Editing a minibinder against a 4Fe-4S ferredoxin-type protein

The target is a 4Fe-4S ferredoxin-type domain-containing protein from the TACK group.

Target sequence, possibly a single domain: MVLSPLGYARFPNLAREKCLKCWLCVYECPVEFPLPDTFNKEPVVLEEVSYKPGGIILVAEQDIDAELASILSDKLGTGLLVIRGIKNRYTHGGPIDEKSVKKIKKRLAKAELALAVSPETAHTLNINPLILKLPALGVKVSYAGPVHIPCLLRKYKDELLDALEKLGVALTSINEECVKLSMKKDVLYLCPEAKNRGGKVVYDLLLSSMGTH

Starting binder sequence: MSLEEQFRELLRELNRSDESIREKHKRMLKFLADNEPTFEDLERLIDVLPEELDDSELAEKFARHLSWVIAFAGNGDEEFLKNFYELVRKHQ

A model of the two together, with the target as the first chain:
Amino acid sequence: MVLSPLGYARFPNLAREKCLKCWLCVYECPVEFPLPDTFNKEPVVLEEVSYKPGGIILVAEQDIDAELASILSDKLGTGLLVIRGIKNRYTHGGPIDEKSVKKIKKRLAKAELALAVSPETAHTLNINPLILKLPALGVKVSYAGPVHIPCLLRKYKDELLDALEKLGVALTSINEECVKLSMKKDVLYLCPEAKNRGGKVVYDLLLSSMGTH
Amino acid sequence: MSLEEQFRELLRELNRSDESIREKHKRMLKFLADNEPTFEDLERLIDVLPEELDDSELAEKFARHLSWVIAFAGNGDEEFLKNFYELVRKHQ
């Protein structure tokens, strides 16, 4: 295959099943065109799994971070909303059922602040990621070294770097490699899905810190 | 007039326009939805972008977008292309 004059590679055998479903193409698109929605005609329906009210409410995904979120909710004294469907969307692609999003967000409207534990959840519901607000919740960690910045958090990069500094993370370099392709032993990861892939994640440091106090 | 020639005319019009990169990107997407190019046409349209469009950033971003559409369509999956064009129209 001949590369285009702009240096873009055409992938003669790239199939939809090889797509990482990382949504990077959406973030790089000037109109944020949701290309992965074309992968399926049937919308992904978000479903409520469980609900514990609170002024601050954590939002978790049953198949990504519900166990972590439950522990965090207890230790931080927050509410907790657990939903299903986010994992499926980021595994298979496809459009989101907007009525189900509205129903979920109606639950969140009663809270003063809703915080998504995983970047995928923050992206899908358009709510603040928990990692950005951890310093305001009075918690600290101790870490110096490389930190992975998830694609889904790139739009918050300045705020994220500030939050990491306040949290106690002395970052030495930034890693932006896709976690679905590569996991590094000596890098701190910010998303719960990285833990499911064997990575060292900031939430483990956080829970250790809170367990000593 | 061929689809390629129609696209070149659009791109020349975009060169003269003071619209934002976002608005120009939207117009190129609308062109795709209005004409529903085949898989083969999309490959030719990618090659036209650097030839006709003065704004290299816009050309690069749209060419990358089309490259992803082509890659996801695989070996000419016309149903995928129809879904793509339907989504473009919905997103307009």
């Amino acid at each position: 295959m001949v590369l285009s004059p702009l240096g873009y590679a055409r992938f003669p055998n790239l199939a939809r099943e090889k797509c990482l479903k990382c949504w990077l193409c959406v973030y790089e698109c000037p109109v944020e065109f949701p290309l992965p929605d074309t992968f399926n005609k049937e919308p992904v329906v978000l479903e409520e799994v469980s609900y514990k009210p609170g002024g601050i409410i954590l939002v978790a995904e049953q198949d990504i971070d519900a166990e972590l979120a439950s522990i965090l909710s207890d230790k931080l004294g927050t509410g907790l909303l657990v939903i299903r469907g986010i994992k499926n969307r980021y595994t298979h692609g496809g459009p989101i059922d907007e009525k189900s999003v509205k129903k979920i967000k109606k639950r969140l409207a009663k809270a003063e602040l809703a915080l998504a534990v995983s970047p995928e959840t923050a992206h899908t519901l358009n709510i603040n990621p928990l990692i950005l607000k951890l310093p305001a919740l009075g918690v600290k960690v101790s870490y110096a070294g490389p930190v992975h910045i998830p694609c889904l958090l790139r739009k918050y990069k300045d705020e994220l770097l500030d939050a990491l500094e306040k949290l106690g993370v002395a970052l030495t370099s930034i890693n932006e490699e896709c976690v679905k392709l590569s996991m590094k032993k000596d890098v701190l990861y910010l998303c719960p899905e990285a833990k499911n892939r064997g990575g060292k994640v900031v939430y483990d440091l956080l829970l250790s810190s809170m367990g000593t106090h | 007039m061929s689809l390629e020639e129609q696209f070149r005319e659009l791109l020349r019009e975009l060169n003269r326009s003071d619209e934002s990169i976002r608005e120009k990107h939207k117009r190129m997407l609308k062109f795709l939805a209005d004409n529903e190019p085949t898989f083969e046409d999309l490959e030719r349209l990618i090659d036209v972008l650097p030839e006709e469009l003065d704004d290299s950033e816009l050309a690069e971003k749209f060419a990358r977008h089309l490259s992803w559409v082509i890659a996801f369509a695989g070996n000419g999956d016309e149903e995928f292309l129809k879904n793509f064009y339907e989504l473009v129209r919905k997103h307009q």

Every structure, gain, loss and neutral effect described here is a computational estimate rather than a measurement.

The first candidate is p.Phe72Glu, in binder helix 4. Phe72 rests against the target's Leu14, Arg16, Cys19, Leu35 and Phe39 and makes a backbone hydrogen bond to Arg16. In this variant, predicted recognition of the target is far poorer, so the starting design remains the current lead. No reliable bound arrangement emerges. Glutamate might pair with Arg16, but I suspect that cannot repay the cost of removing a ring and burying a charge among mostly nonpolar residues.

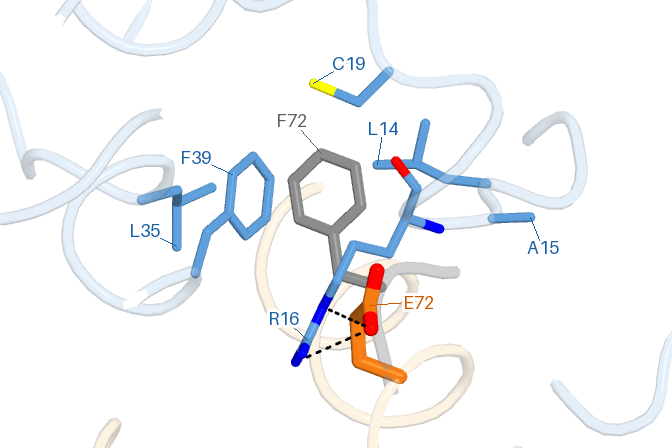
Binder edit p.Phe72Glu near target Leu14, Arg16, Cys19, Leu35 and Phe39, with the old side chain gray, the new one orange and target residues blue. These views use one predicted model apiece and draw its polar contacts as dashes; the description keeps to bonds found in a majority of the models.

Next is p.Ser67Asp, in the same helix, where the serine has no consistent contact with the target. The way I see it, this is a non-event for predicted binding, and it is not kept. Asp67 touches target Arg10 without forming a salt bridge, and binder Trp68 picks up target Leu35. Apparently an acid near an arginine does not automatically help.

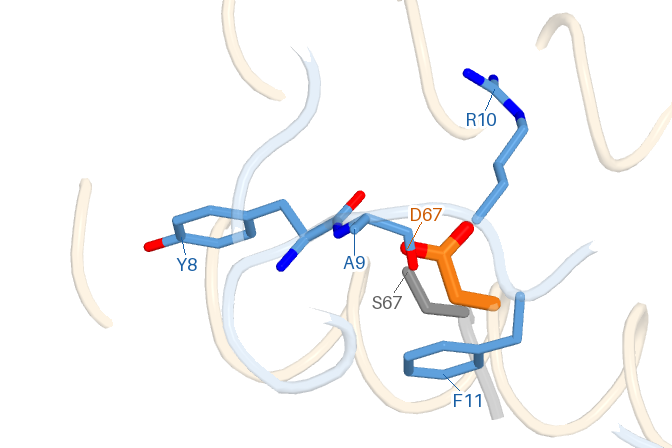
Binder edit p.Ser67Asp with target Tyr8, Ala9, Arg10 and Phe11.

With p.Ala71Phe, a ring replaces a helix 4 methyl group that sits against target Leu14. Relative to the current lead, predicted binding deteriorates, and the alanine stays. The complex can no longer be modelled with confidence. Alanine probably suits a spot where the helix passes too close to the target to fit a ring.

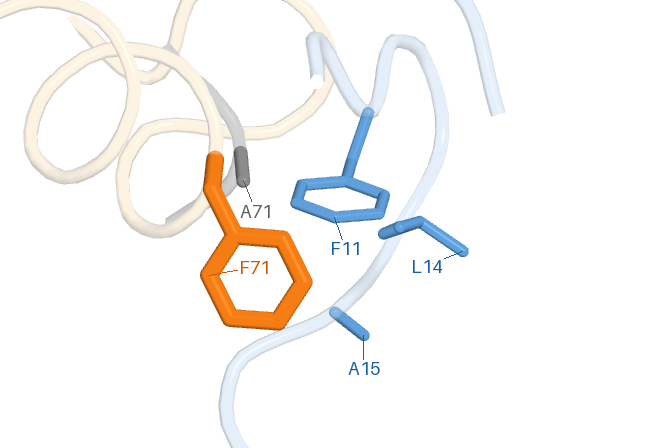
Binder edit p.Ala71Phe with target Phe11, Leu14 and Ala15.

Over in binder helix 2, p.Arg22Glu changes an arginine that hydrogen bonds to the backbone of target Pro30 and leans on Val31. Predicted affinity goes sharply down, and the edit is dropped. The binder has no dependable placement. A likely reason is that arginine can donate a hydrogen bond to a backbone carbonyl, whereas the shorter, negatively charged glutamate cannot.

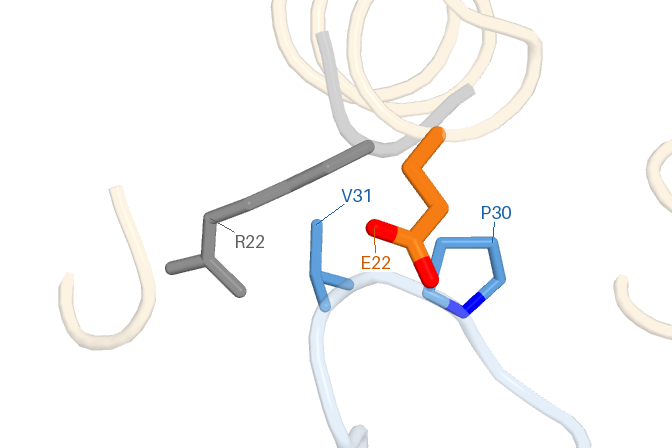
Binder edit p.Arg22Glu with target Pro30 and Val31.

The next candidate combines p.Leu29Ile, p.Ile46Arg, p.Asp47Ala and p.Glu79Asp. Leu29 (helix 2) grazes target Val31 and Phe33, and Glu79 (helix 5) grazes target Lys41. In helix 3, Ile46 brushes target Arg10, while Asp47 forms a salt bridge with it. Modelled recognition of the target is much poorer, and the current lead stands. No convincing complex forms. Removing an acid and adding a positive charge beside Arg10 could cause repulsion, but the edits cannot be judged separately.

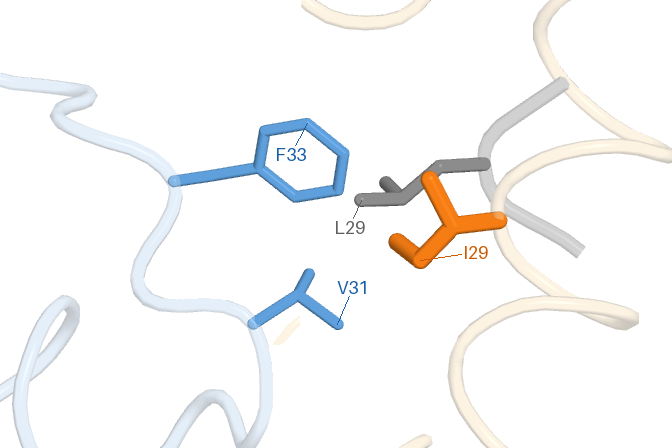
Binder edit p.Leu29Ile with target Val31 and Phe33.

Another candidate pairs p.Leu29Ile with p.Phe84Thr, p.Leu87Ile and p.Val88Leu in helix 5. All the original residues touch target Phe33, Leu29 only lightly. Phe84 also meets target Leu35 and Thr38, and Leu87 meets Pro34, Asp37 and Thr38. I read this set as a large loss for predicted binding, and it is discarded. Where the binder sits becomes uncertain. Losing the ring at 84 may leave a gap, though p.Leu29Ile, shared with the previous candidate, could also contribute.

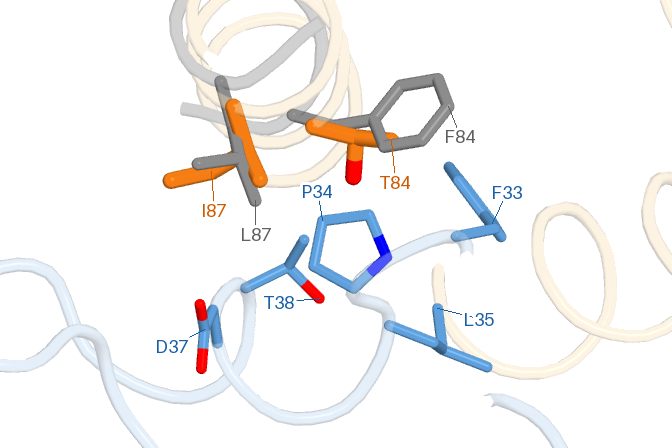
Binder edits p.Leu87Ile and p.Phe84Thr with target Phe33, Pro34, Leu35, Asp37 and Thr38.

Then come p.Lys61Ile, p.Ser67Phe and p.Val69Gly in helix 4, with p.Asn83Glu in helix 5. Lys61 contacts target Pro30, Val69 contacts Leu35, Asn83 contacts Lys41, and Ser67 has no regular partner. Against the current lead, computed binding deteriorates badly, so none is kept. There is no trustworthy interface to inspect. Glycine removes a nonpolar side chain and tends to destabilize helices, making it one suspect among several.

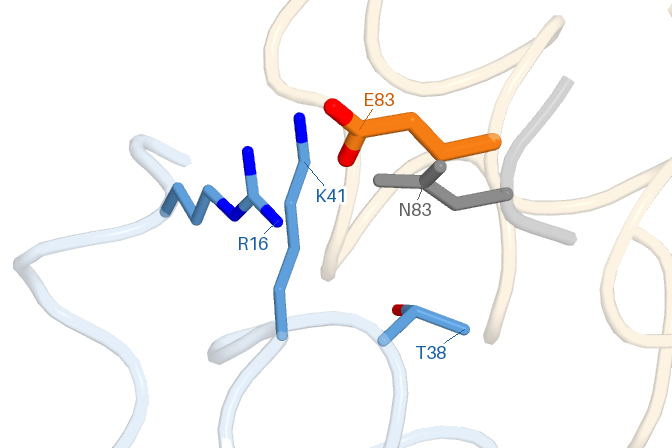
Binder edit p.Asn83Glu with target Arg16, Thr38 and Lys41.

On its own, p.Glu79Ile replaces the helix 5 glutamate that only skims target Lys41. Predicted affinity is down, and the glutamate stays. The binding arrangement is left unresolved. So faint a contact does not explain the loss, although glutamate may help through longer-range attraction or by keeping an exposed surface polar.

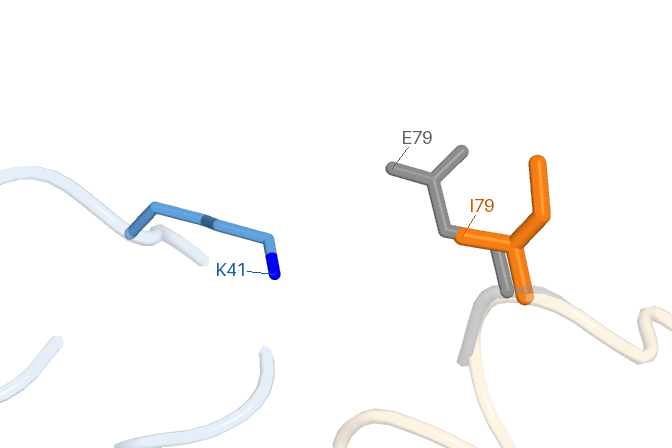
Binder edit p.Glu79Ile with target Lys41.

The edit p.Asp47Arg reverses the charge of the helix 3 residue that forms a salt bridge with target Arg10. In this variant, predicted recognition is intact, and the current lead is unchanged. Arg47 finds no lasting partner, while binder Ser67 gains a contact with target Tyr8. The bridge seems dispensable, perhaps because water competes for exposed charges. Its loss alone is therefore unlikely to explain the earlier set containing p.Asp47Ala.

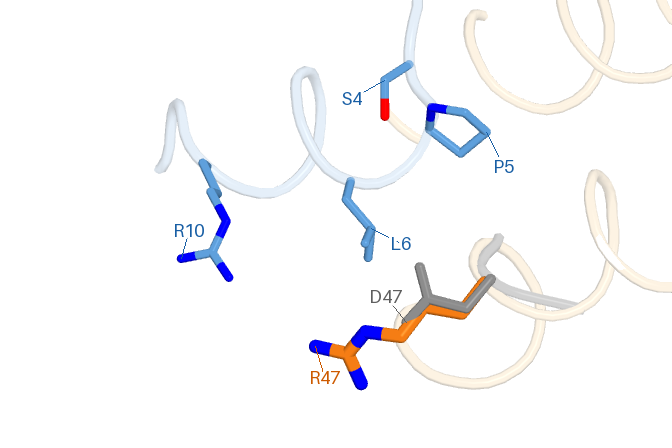
Binder edit p.Asp47Arg with target Ser4, Pro5, Leu6 and Arg10.

Back in helix 2, p.His25Phe swaps the ring lying against target Cys29, Pro30 and Val31. To my eye this is a gain for predicted binding, and it becomes the current lead. Phe25 touches the same residues. The benefit probably comes from better-matched chemistry: this stretch of target loop is nonpolar, and phenylalanine covers it without burying histidine's polar nitrogens.

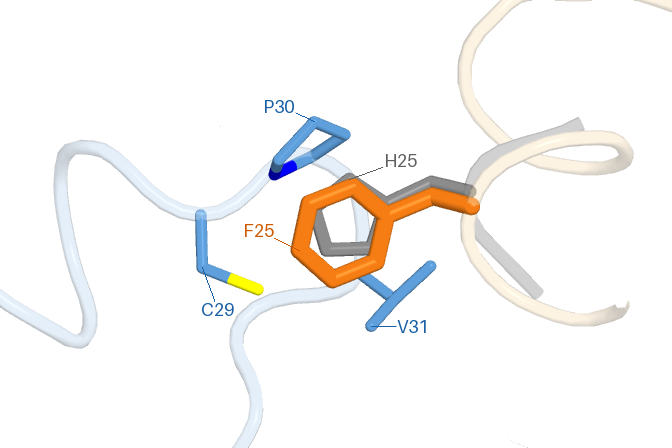
Binder edit p.His25Phe with target Cys29, Pro30 and Val31.

On that background, p.Ser67Glu changes a helix 4 serine now just within reach of target Tyr8, Ala9 and Arg10. Relative to the current lead, modelled binding is essentially unchanged, and the serine stays. Glu67 makes no persistent target contact. Neither acid tried here forms a salt bridge with Arg10, which suggests the position is poorly placed for one.

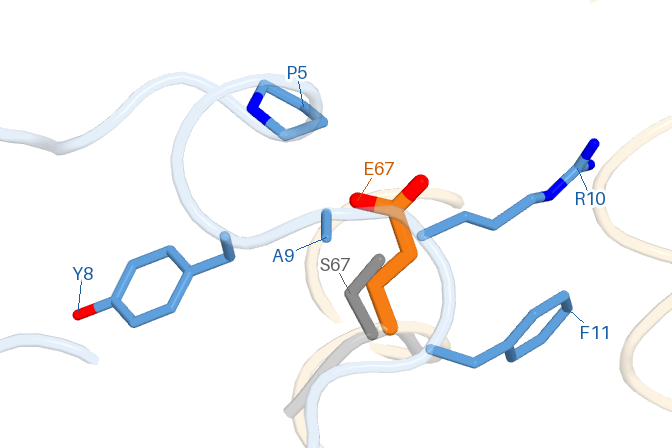
Binder edit p.Ser67Glu with target Pro5, Tyr8, Ala9, Arg10 and Phe11.

The next set is p.Phe25Ile, p.Lys61Tyr, p.Ala63Leu and p.His91Ile. Phe25 covers target Cys29, Pro30 and Val31, and Lys61 touches Pro30. Ala63 in helix 4 has no firm contact at this stage, while His91 in helix 5 lies against target Phe33 and Pro34. Predicted affinity falls steeply, and the set is dropped. No credible docking results. Branched isoleucines may cover these loop residues less well than flat rings, but no edit is isolated.

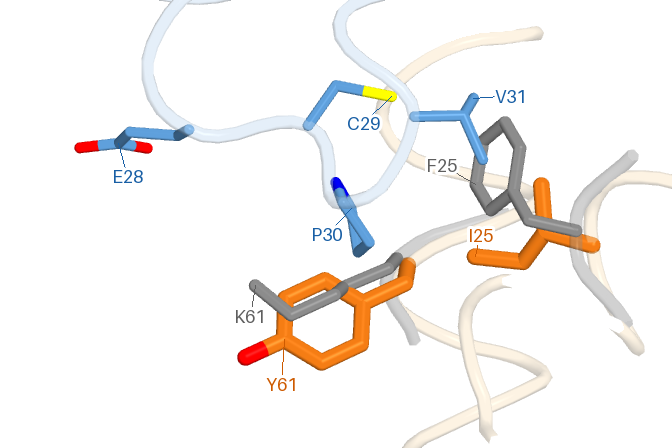
Binder edits p.Phe25Ile and p.Lys61Tyr with target Glu28, Cys29, Pro30 and Val31.

Now take p.Ile46Val, p.Lys61Leu, p.Arg64Trp and p.His91Tyr. In the current lead, Ile46 touches target Tyr8, Lys61 touches Pro30, and His91 touches Phe33 and Pro34. Arg64, in helix 4, has a salt bridge with target Glu28. Computed recognition is poorer in this variant, which is not kept.

Val46 loses its contact, Leu61 retains target Pro30, and Trp64 lies against target Tyr8, Cys25 and Glu28. Tyr91 keeps the histidine's partners and hydrogen bonds to the target's Val31 backbone. Nearby, binder His65 trades target Phe33 for Cys29 and a hydrogen bond to the Cys25 backbone, while binder Trp68 loses Cys25. My guess is that the new contacts do not make up for the lost salt bridge and the rearranged packing.

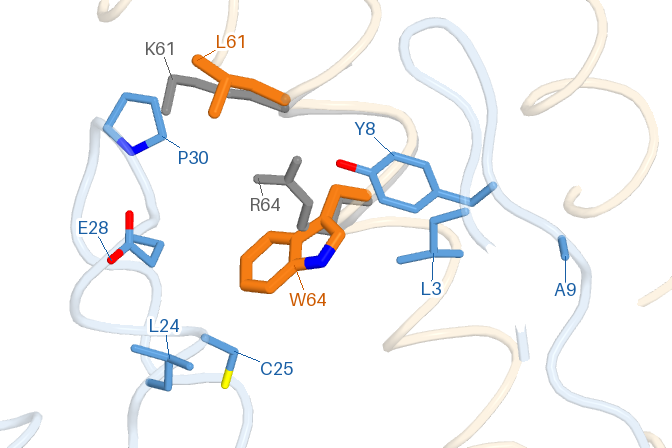
Binder edits p.Arg64Trp and p.Lys61Leu with target Tyr8, Cys25, Glu28 and Pro30.

Another combination is p.Phe25Ile, p.Ile46Gln, p.Asp77Glu and p.Phe80Ile. Phe25 sits on target Cys29, Pro30 and Val31, and Ile46 on Tyr8. Asp77, in a binder loop, forms a salt bridge with target Arg16, and Phe80 in helix 5 meets Arg16, Thr38 and Phe39. I take this as a heavy loss for predicted binding, so the current lead holds. The model cannot settle on a complex. Both sets containing p.Phe25Ile fare badly, but this one also disturbs the surroundings of Arg16, so the blame is uncertain.

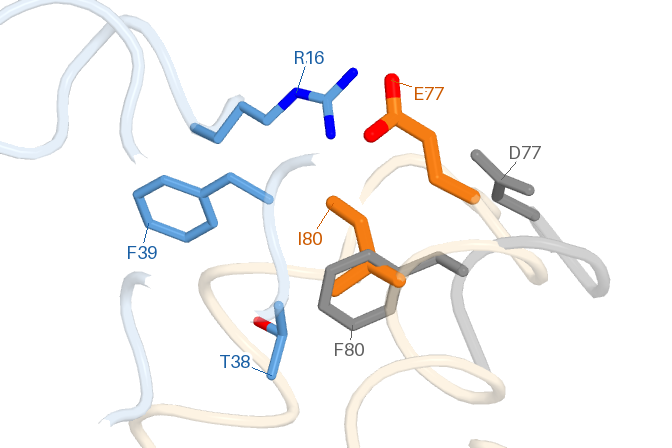
Binder edits p.Phe80Ile and p.Asp77Glu with target Arg16, Thr38 and Phe39.

In helix 5, p.Val88Tyr enlarges a side chain that touches target Phe33. Compared with the current lead, predicted binding improves, and the edit is carried forward. Tyr88 still meets Phe33, plausibly giving it a broader aromatic partner. Other contacts shift and may contribute: binder Leu29 gains target Phe33, binder Glu43 forms a salt bridge with target Arg10, and binder Phe72 reaches target Cys25. Meanwhile, binder Phe80 and Phe84 let go of target Phe39 and Phe33, respectively.

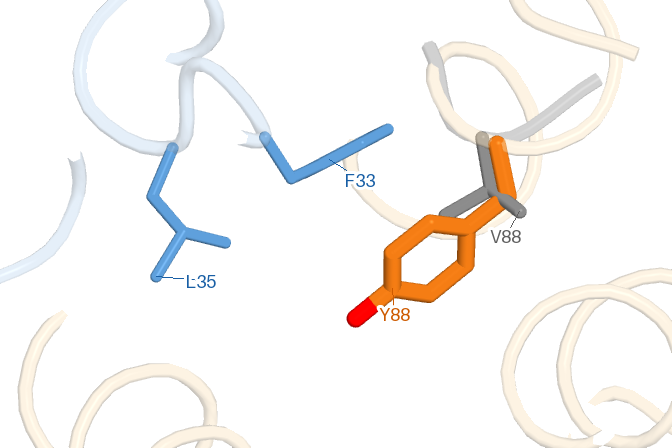
Binder edit p.Val88Tyr with target Phe33 and Leu35.

With p.Phe80Tyr, a hydroxyl is added to the helix 5 ring resting on target Arg16 and Thr38. Predicted affinity is about flat, and phenylalanine stays. Tyr80 keeps both contacts and hydrogen bonds to the side chain and backbone of Thr38. Those bonds may simply replace ones made with water, leaving little net gain.

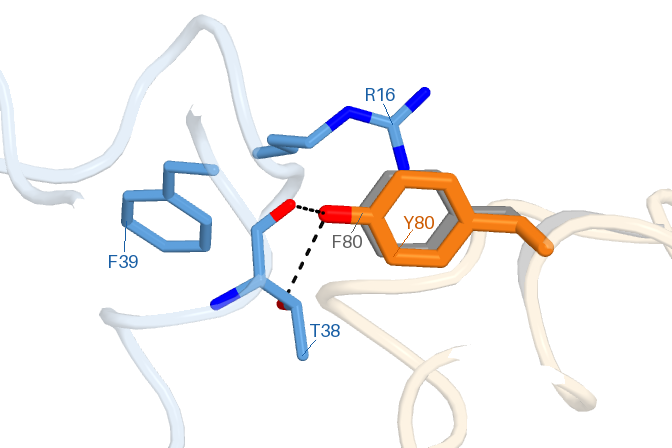
Binder edit p.Phe80Tyr with target Arg16, Thr38 and Phe39.

The following candidate combines p.Ile21Asp, p.Trp68Tyr, p.Phe84Tyr and p.Leu87Lys. Ile21 in helix 2 has no stable target contact, while Trp68 in helix 4 touches target Phe11, Cys25 and Leu35. In helix 5, Phe84 touches target Leu35 and Thr38, and Leu87 touches Phe33, Pro34, Asp37 and Thr38. Predicted recognition is better in this variant, which becomes the current lead.

Asp21 stays clear of the target. Tyr68 keeps the tryptophan's partners, adds target Leu14 and hydrogen bonds to Glu28. Tyr84 trades target Thr38 for Phe33. Lys87 gives up target Pro34 but forms a salt bridge with Asp37. Both Tyr68 and Lys87 combine nonpolar contact with a polar tip that meets a target acid. That could explain the gain, although no single edit can take the credit.

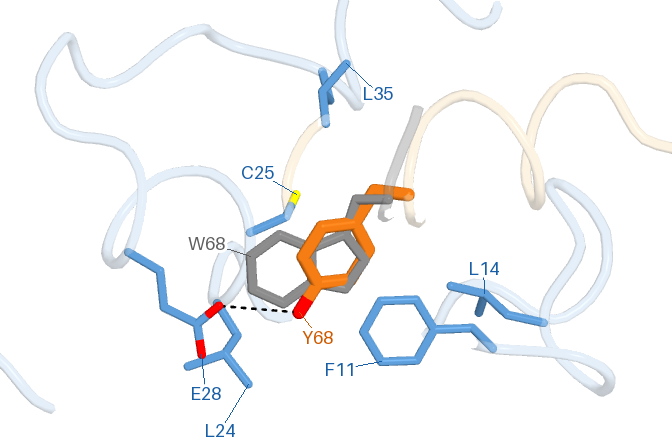
Binder edit p.Trp68Tyr with target Phe11, Leu14, Cys25, Glu28 and Leu35.

The edit p.Tyr68Glu replaces that helix 4 ring, which touches target Phe11, Leu14, Cys25 and Leu35 and hydrogen bonds to Glu28. As I see it, this is a major loss for predicted binding, and the tyrosine stays. Glu68 retains only Leu14, and binder Ser67 loses a hydrogen bond to the target's Ala9 backbone. Tryptophan and tyrosine both seem to fill this nonpolar hollow, whereas glutamate probably underfills it and repels Glu28.

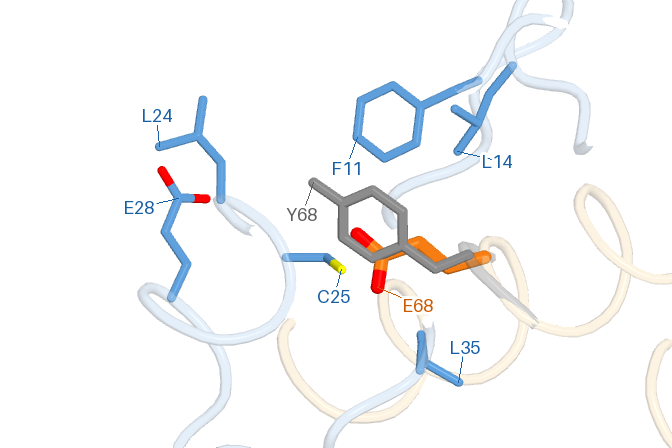
Binder edit p.Tyr68Glu with target Phe11, Leu14, Cys25, Glu28 and Leu35.

The best design overall carries p.Ile21Asp, p.His25Phe, p.Trp68Tyr, p.Phe84Tyr, p.Leu87Lys and p.Val88Tyr. Its interface is modelled with confidence, and its predicted binding is far better than that of the starting design.

Final binder sequence: MSLEEQFRELLRELNRSDESDREKFKRMLKFLADNEPTFEDLERLIDVLPEELDDSELAEKFARHLSYVIAFAGNGDEEFLKNYYEKYRKHQ

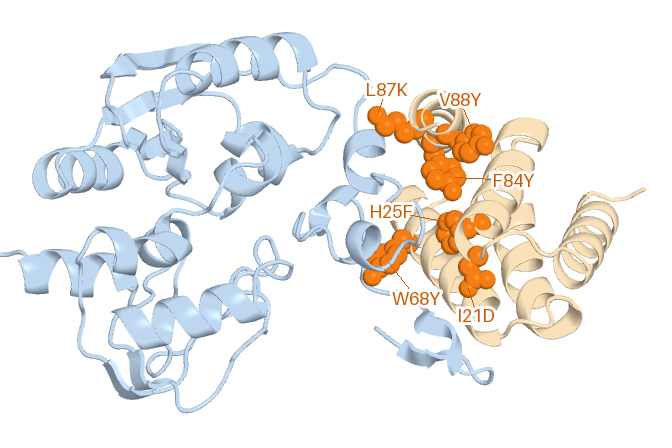
The whole final complex, with the target pale blue, the binder pale orange and side chains that differ from the start as orange spheres.

For this target, the predictions favor aromatic side chains on its nonpolar patches. Binder Tyr68 and Phe72 cover the region around target Leu14 and Leu35, with a small Ala71 beside them. Binder Phe25 suits the target's Cys29 to Val31 stretch, and Tyr88 suits target Phe33. Position 80 accepts phenylalanine or tyrosine.

Among polar residues, the predictions favor keeping binder Arg22 for the target's Pro30 backbone, and Glu79 near target Lys41. The best design also pairs binder Arg64, Asp77 and Lys87 with target Glu28, Arg16 and Asp37, respectively, though none is tested alone. Charge changes at binder positions 47 and 67 make little predicted difference. What the predictions argue against is glutamate at 22, 68 or 72, a bulky ring at 71, isoleucine at 79, and assuming that an extra contact or hydrogen bond must be an improvement.